Side-chain replacements in a minibinder against a Bradyrhizobium ABC transporter substrate binding protein

Target sequence: MAALLFNPESAPYGPFYVQAAHQMESRLGLKIAGASVRSGPGIAAAIETAARTGGGLVVLPDGGFFGTHSTMAIALLAQRRVPAIFAVRFYASNGGLMSYGADLTQQFRDGAGYVDRLLRGADISTLPVQFATRFELVINMKTARALGLTVPNRLLLDAELIE

Starting binder sequence: MEEFLKRYNEKMDEEGSDSVSAAKKVANELTDETVEEFENGSGSEEEYIEAWLKIEVLQLLVQLQVLKSL

This is the structural model for those sequences.
């Protein structure tokens, strides 16, 4: 079971992610649920639900909503022993379990921010458009130990391990 | 999506492959193709948004495989 956490107001593309993931459920052998949240208490409720169901959490990228609540969310994920994966390395560095996404040098080319500006009428010729083509798995081993997780060896060899 | 699954299944049929490695490899292949497709297109706003979404979904599929492997 994996819940896809997003705020539909700051990440209106979130339902598209949920739809795509549902098409993959049987092939990946993983049940998917969308977790739409609009507040800090909403994030906390989604984490509590994942804890009750024994599931994991995917935190979808957004324009800043999750960052505003990240300290509380990361603490609660650890307290409830909910494994979570983020799109931004910063969260793994700050106590989140792991991240998979573009490296830090590509954060100036935040695609979510560019898409938002385009939808608001910005001309694409005025944006420094560049796609990230390097993605890194980062695992916080201190957090993994705190959650009681045994990280499979193939992930350990393929990931950047931090503490 | 259908292309990701096709290539993922092909990678998983190879000896020594694991689910996360296969997902990452397919995601990288399709990301490169999506970027090339955008660069060869008109460069429109719609093309950029579409390419971005495809790439984001590919990363999501890898994230799900990583989470499942725990």
């Amino acid at each position: 079971m994996a819940a896809l956490l997003f705020n539909p107001e700051s990440a209106p593309y979130g339902p598209f992610y949920v739809q795509a993931a549902h098409q993959m459920e049987s092939r990946l052998g993983l049940k998917i649920a969308g977790a739409s949240v609009r507040s800090g208490p909403g994030i906390a409720a989604a984490i509590e639900t994942a804890a009750r169901t024994g599931g994991g959490l995917v935190v979808l990228p957004d324009g800043g909503f999750f960052g505003t609540h990240s300290t509380m969310a990361i603490a609660l994920l650890a307290q409830r022993r909910v494994p979570a994966i983020f799109a931004v390395r910063f969260y793994a560095s700050n106590g989140g379990l792991m991240s998979y996404g573009a490296d830090l040098t590509q954060q100036f080319r935040d695609g979510a921010g560019y898409v938002d500006r385009l939808l608001r009428g910005a001309d694409i010729s005025t944006l420094p458009v560049q796609f990230a083509t390097r993605f890194e798995l980062v695992i916080n081993m201190k957090t993994a130990r705190a959650l009681g997780l045994t990280v499979p060896n193939r992930l350990l060899l393929d990931a950047e391990l931090i503490e | 999506m259908e292309e990701f699954l096709k290539r993922y299944n092909e990678k998983m049929d190879e000896e020594g492959s694991d689910s996360v490695s296969a997902a990452k490899k397919v995601a990288n292949e399709l990301t490169d193709e999506t970027v090339e497709e955008f660069e060869n297109g008109s460069g429109s706003e719609e093309e950029y948004i579409e390419a971005w979404l495809k790439i984001e979904v590919l990363q999501l599929l890898v994230q799900l495989q990583v989470l499942k492997s725990l």

The site on the substrate binding protein was a broad, largely hydrophobic surface of helices, strands and loops. The 70-residue binder laid its third helix along it, flanked by the first and second. Every structure and binding outcome below was computed, and none was measured. Each candidate was made from, and compared with, the current lead, initially the starting design.

With Q63F, the binder was predicted to bind much less strongly. Gln63, in the third helix, had rested against target Ile85 and Tyr100 and hydrogen-bonded to the Tyr100 backbone. Phenylalanine is bulkier and cannot make that bond, either of which may have mattered, but this candidate could not be placed reliably on the target.

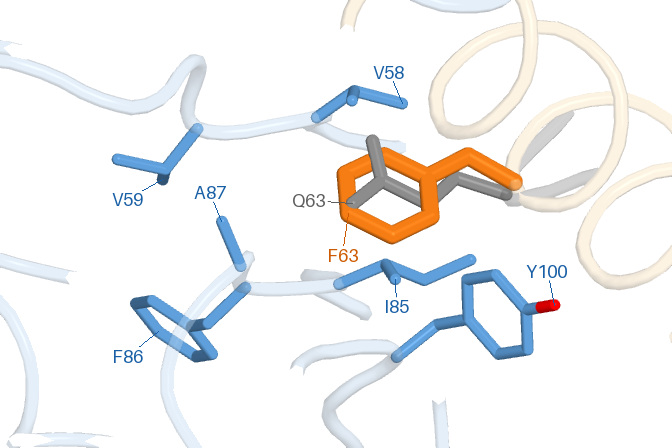
Q63F near target Ile85 and Tyr100, with the old side chain gray, the new one orange and target residues blue. Throughout, dashed lines are the polar contacts of just the one model drawn; only those that persist from model to model count as bonds in the text.

The K68E variant looked neither better nor worse in prediction. Near the binder's C-terminus, glutamate kept lysine's contact with target Leu30 but lost the packing and backbone hydrogen bond to target Leu28, which suggested that these were dispensable.

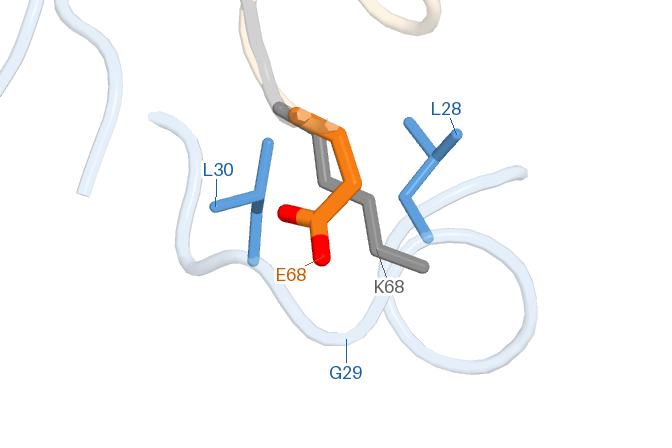
K68E beside target Leu28, Gly29 and Leu30.

N28E+L53Q outperformed the current lead in the calculations and replaced it. Binder position 28, in the second helix, only grazed the target before and after. In the third helix, Leu53 had touched target Tyr13 and Phe16, whereas Gln53 touched only Tyr13, and binder Val57 gained target Tyr17. These small shifts did not clearly explain the gain.

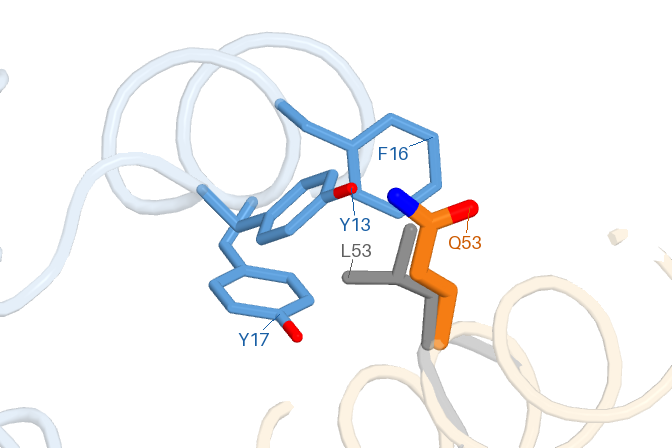
L53Q with target Tyr13, Phe16 and Tyr17.

E28D+Y48S seemed to hurt predicted binding severely. Binder position 28 remained peripheral. Tyr48, early in the third helix, had spanned target Tyr114, Leu118, Val129 and Phe131, but serine reached only Val129. Uncovering this hydrophobic patch was the likelier cause.

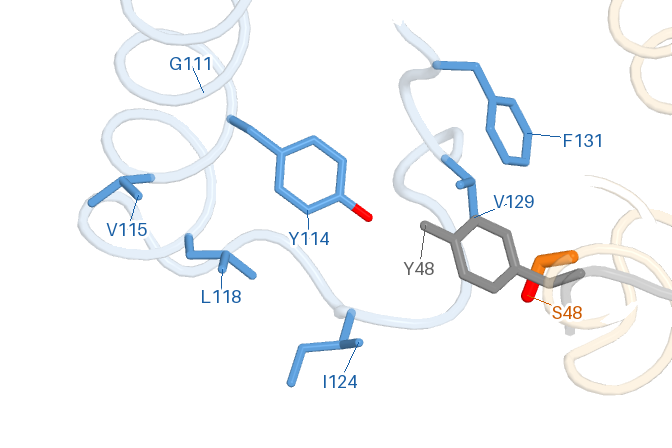
Y48S with target Tyr114, Leu118, Val129 and Phe131.

Given D32S+W52D, the binder was expected to bind less strongly. Binder position 32 only skimmed target Thr133 in either form. Trp52 had lain against target Gly111, Ala112 and Val115, while aspartate met Phe131 instead. Exchanging a large ring for a charge beside nonpolar residues plausibly contributed.

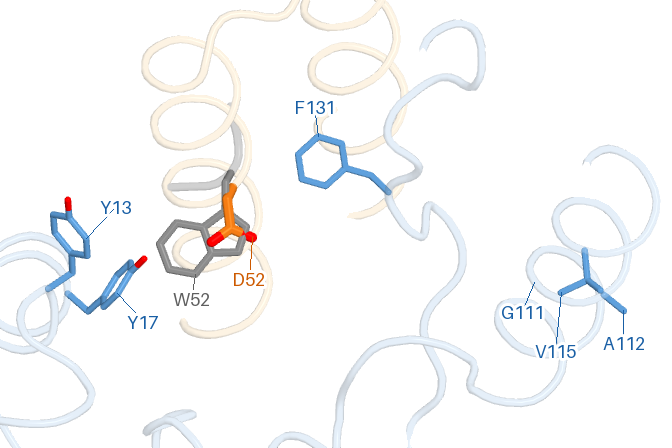
W52D with target Gly111, Ala112, Val115 and Phe131.

The K24M+Q53L variant was modelled as about equal to the current lead. In the second helix, methionine gave up lysine's hydrogen bond to the target Asp158 backbone, kept target Tyr100 and added Leu137. Binder Leu53 extended the contact from target Tyr13 to Phe16 and Tyr17. The extra nonpolar packing brought no net benefit.

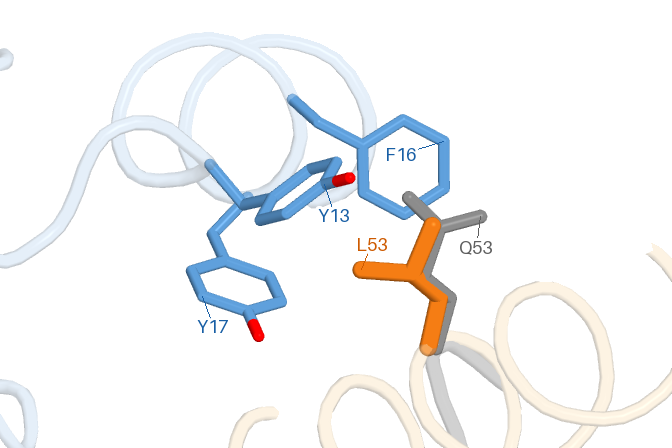
Q53L with target Tyr13, Phe16 and Tyr17.

L67Q+K68E roughly matched the current lead in prediction. Binder Leu67 had packed against target Gly56, Pro83, Ile85 and Met98. Glutamine retained Gly56 and Ile85 and hydrogen-bonded to the target backbone at Leu57 and Pro83, perhaps offsetting the lost packing. Binder Glu68 again let go of target Leu28.

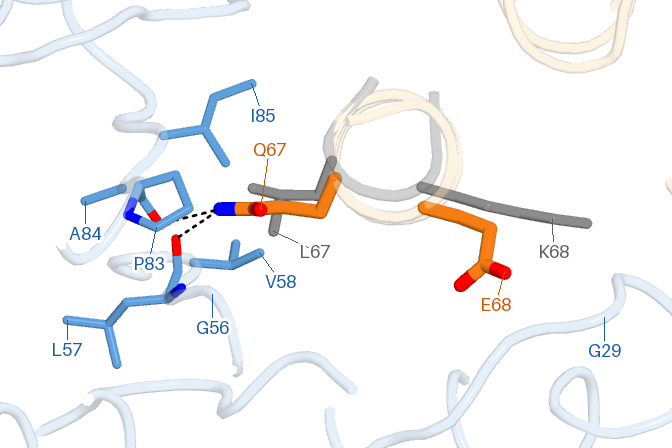
L67Q+K68E near target Gly29, Gly56, Leu57, Pro83 and Ile85.

A51G+L67M appeared to weaken computed binding. Binder Ala51 had sat against target Phe131, which glycine hardly reached, and glycine also tends to destabilize helices. Binder Met67 kept most of leucine's neighbours but lost target Met98. Either replacement could have been responsible.

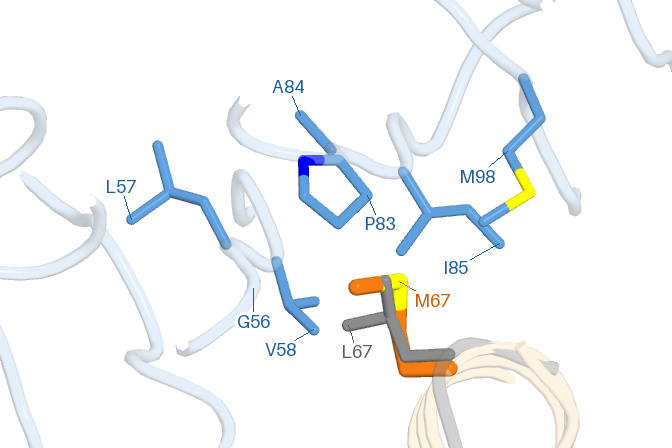
L67M with target Gly56, Pro83, Ile85 and Met98.

With Q59R, predicted binding was about as strong as before. Midway along the third helix, arginine kept glutamine's contacts with target Tyr100 and Phe135 and also reached Pro61 and Ala87. Binder Gln63 moved its hydrogen bond from the backbone of target Tyr100 to that of Phe86. The site apparently accommodated the longer chain without rewarding it.

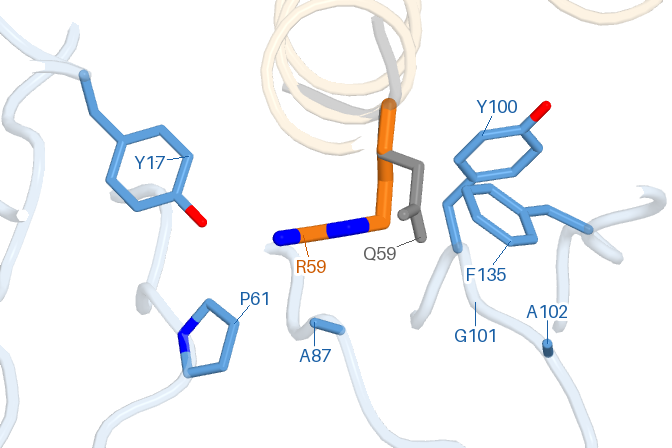
Q59R with target Pro61, Ala87, Tyr100 and Phe135.

The V20Q+V57T variant looked like a poorer binder in the model. Binder position 20 kept its contact with target Leu155. Val57 had nestled against target Phe16, Tyr17 and Ala20, which threonine only brushed. A hydroxyl in place of a methyl may have suited that nonpolar surface poorly, although its effect was not isolated.

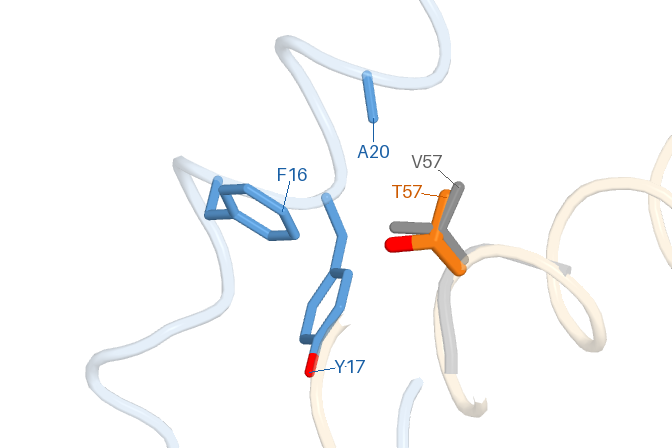
V57T with target Phe16, Tyr17 and Ala20.

K24M alone surpassed the current lead in prediction and was carried forward. Methionine again traded the bond to target Asp158 for packing on Leu137 beside Tyr100, a good setting for a flexible nonpolar chain. Binder Ser21 and Glu28 gained hydrogen bonds to target Asp158 and Phe135, respectively. Since K24M+Q53L had only broken even, glutamine appeared preferable to leucine at binder position 53.

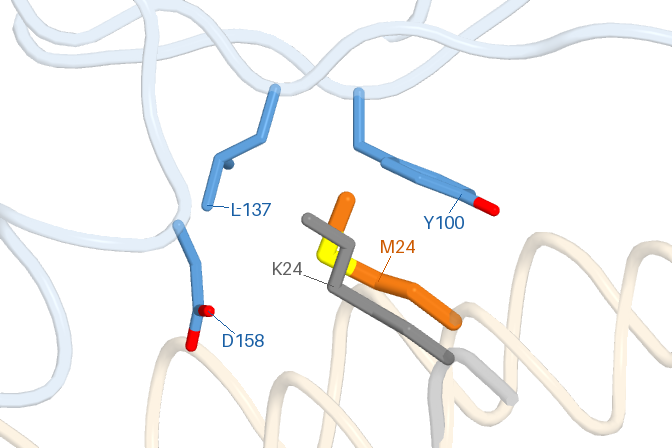
K24M with target Tyr100, Leu137 and Asp158.

F38S+E56R seemed very damaging to modelled binding. Phe38, in the second helix, had covered target Val129 and Phe131, and serine left them almost untouched. At binder position 56, arginine kept target Tyr17 and added Pro61, but reversed the charge. The lost ring and the new charge were both plausible causes.

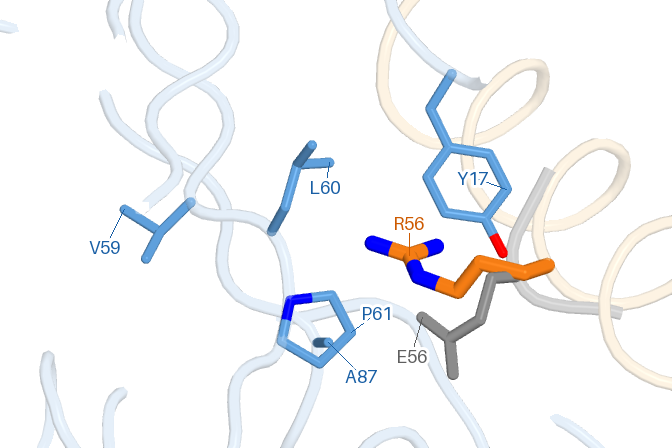
E56R with target Tyr17 and Pro61.

With L64F, the binder was expected to bind far less strongly. Leu64, late in the third helix, had touched target Leu28 and Ile32. Phenylalanine left Leu28 and lay among target Ala2, Leu4, Ala21, Leu30, Ile32 and Val58. The ring may have been too large for this pocket, as some second-helix contacts were also lost.

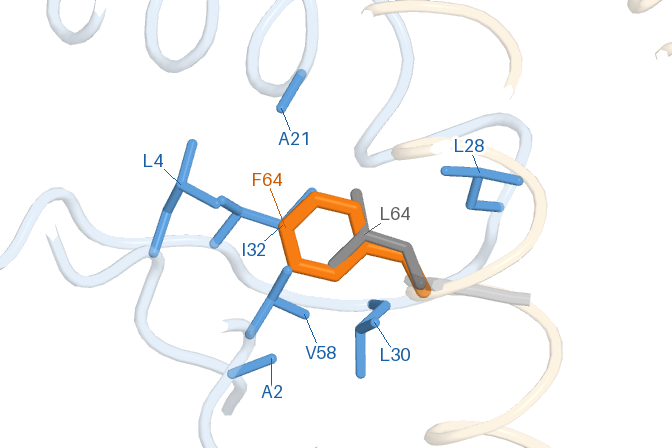
L64F with target Leu4, Ala21, Leu28, Leu30, Ile32 and Val58.

The E28N+W52Y variant looked like a better binder in prediction and became the current lead. Restoring binder Asn28 removed packing on target Arg134 and Phe135 and the bond to the Phe135 backbone. Binder Trp52 by then only skirted target Tyr17 and Phe131, as did tyrosine. The first helix shifted its contacts toward target Phe16, Ala20 and Gln23, but the contacts offered no clear reason for the improvement.

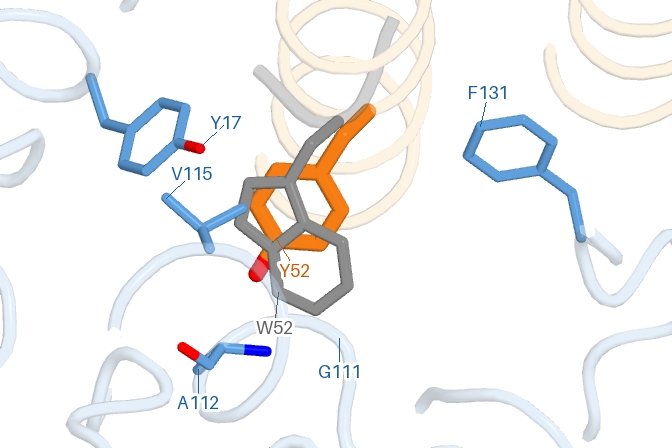
W52Y with target Tyr17, Val115 and Phe131.

K68M+S69I fell far short of the current lead in the calculations. Binder Met68 replaced the hydrogen bond to target Leu28 with packing, and Ile69 pressed on target Pro152 and Leu155, which serine had scarcely touched. Binder Asp18 also came near the like-charged target Asp158. K68E had lost the same bond harmlessly, so the added hydrophobic bulk was the stronger suspect.

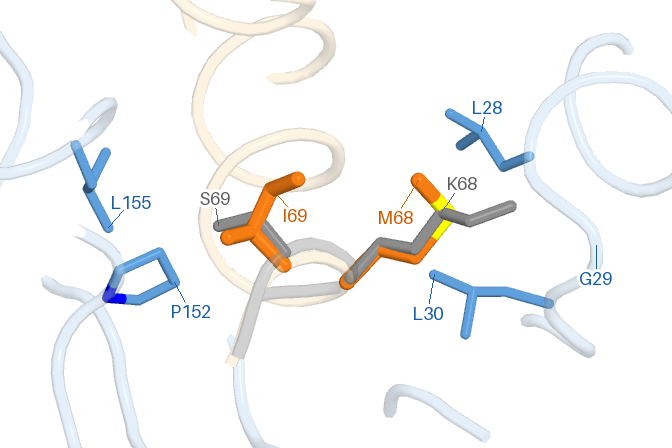
K68M+S69I with target Leu28, Leu30, Pro152 and Leu155.

Y48A+K68H appeared to reduce predicted binding sharply. Binder His68 preserved lysine's contacts with target Leu28 and Leu30. Binder Tyr48 had covered target Leu118, Ile124, Val129 and Phe131, whereas alanine only approached Phe131. As with serine, removal of the ring was the probable cause.

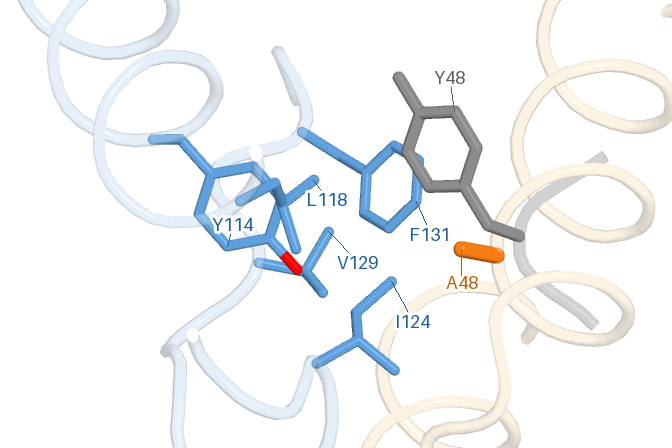
Y48A with target Leu118, Ile124, Val129 and Phe131.

The best design overall carried K24M+W52Y+L53Q, with position 28 back at asparagine. It was predicted to bind far better than the start, with a confidently modelled interface in which binder Asp13 and Asp18 formed salt bridges to target Arg27.

Final binder sequence: MEEFLKRYNEKMDEEGSDSVSAAMKVANELTDETVEEFENGSGSEEEYIEAYQKIEVLQLLVQLQVLKSL

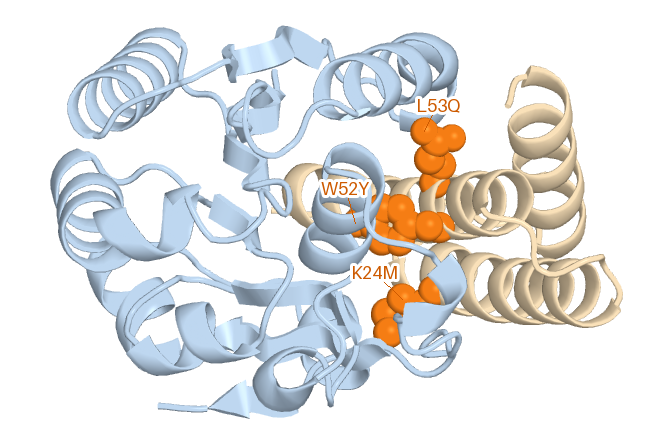
The final complex, with the target pale blue, the binder pale orange and side chains that differ from the start as orange spheres.

Overall, the predictions favored a third helix that covered the target's hydrophobic surface with side chains of fitting size. The clearest single-replacement evidence supported binder Gln63 bonding to the target backbone near Tyr100, Leu64 in the pocket by target Ile32, and Met24 against target Tyr100 and Leu137. Paired replacements pointed to aromatic binder residues at 48 and 38 over target Val129 and Phe131, small nonpolar ones at 51 and 57, an aromatic at 52 and glutamine at 53. Binder positions 59, 67 and 68 tolerated some polar or charged alternatives. The predictions disfavored phenylalanine at binder position 63 or 64, small residues in place of the aromatics, and the hydrophobic pair at 68 and 69. Added contacts alone were no guide to stronger predicted binding.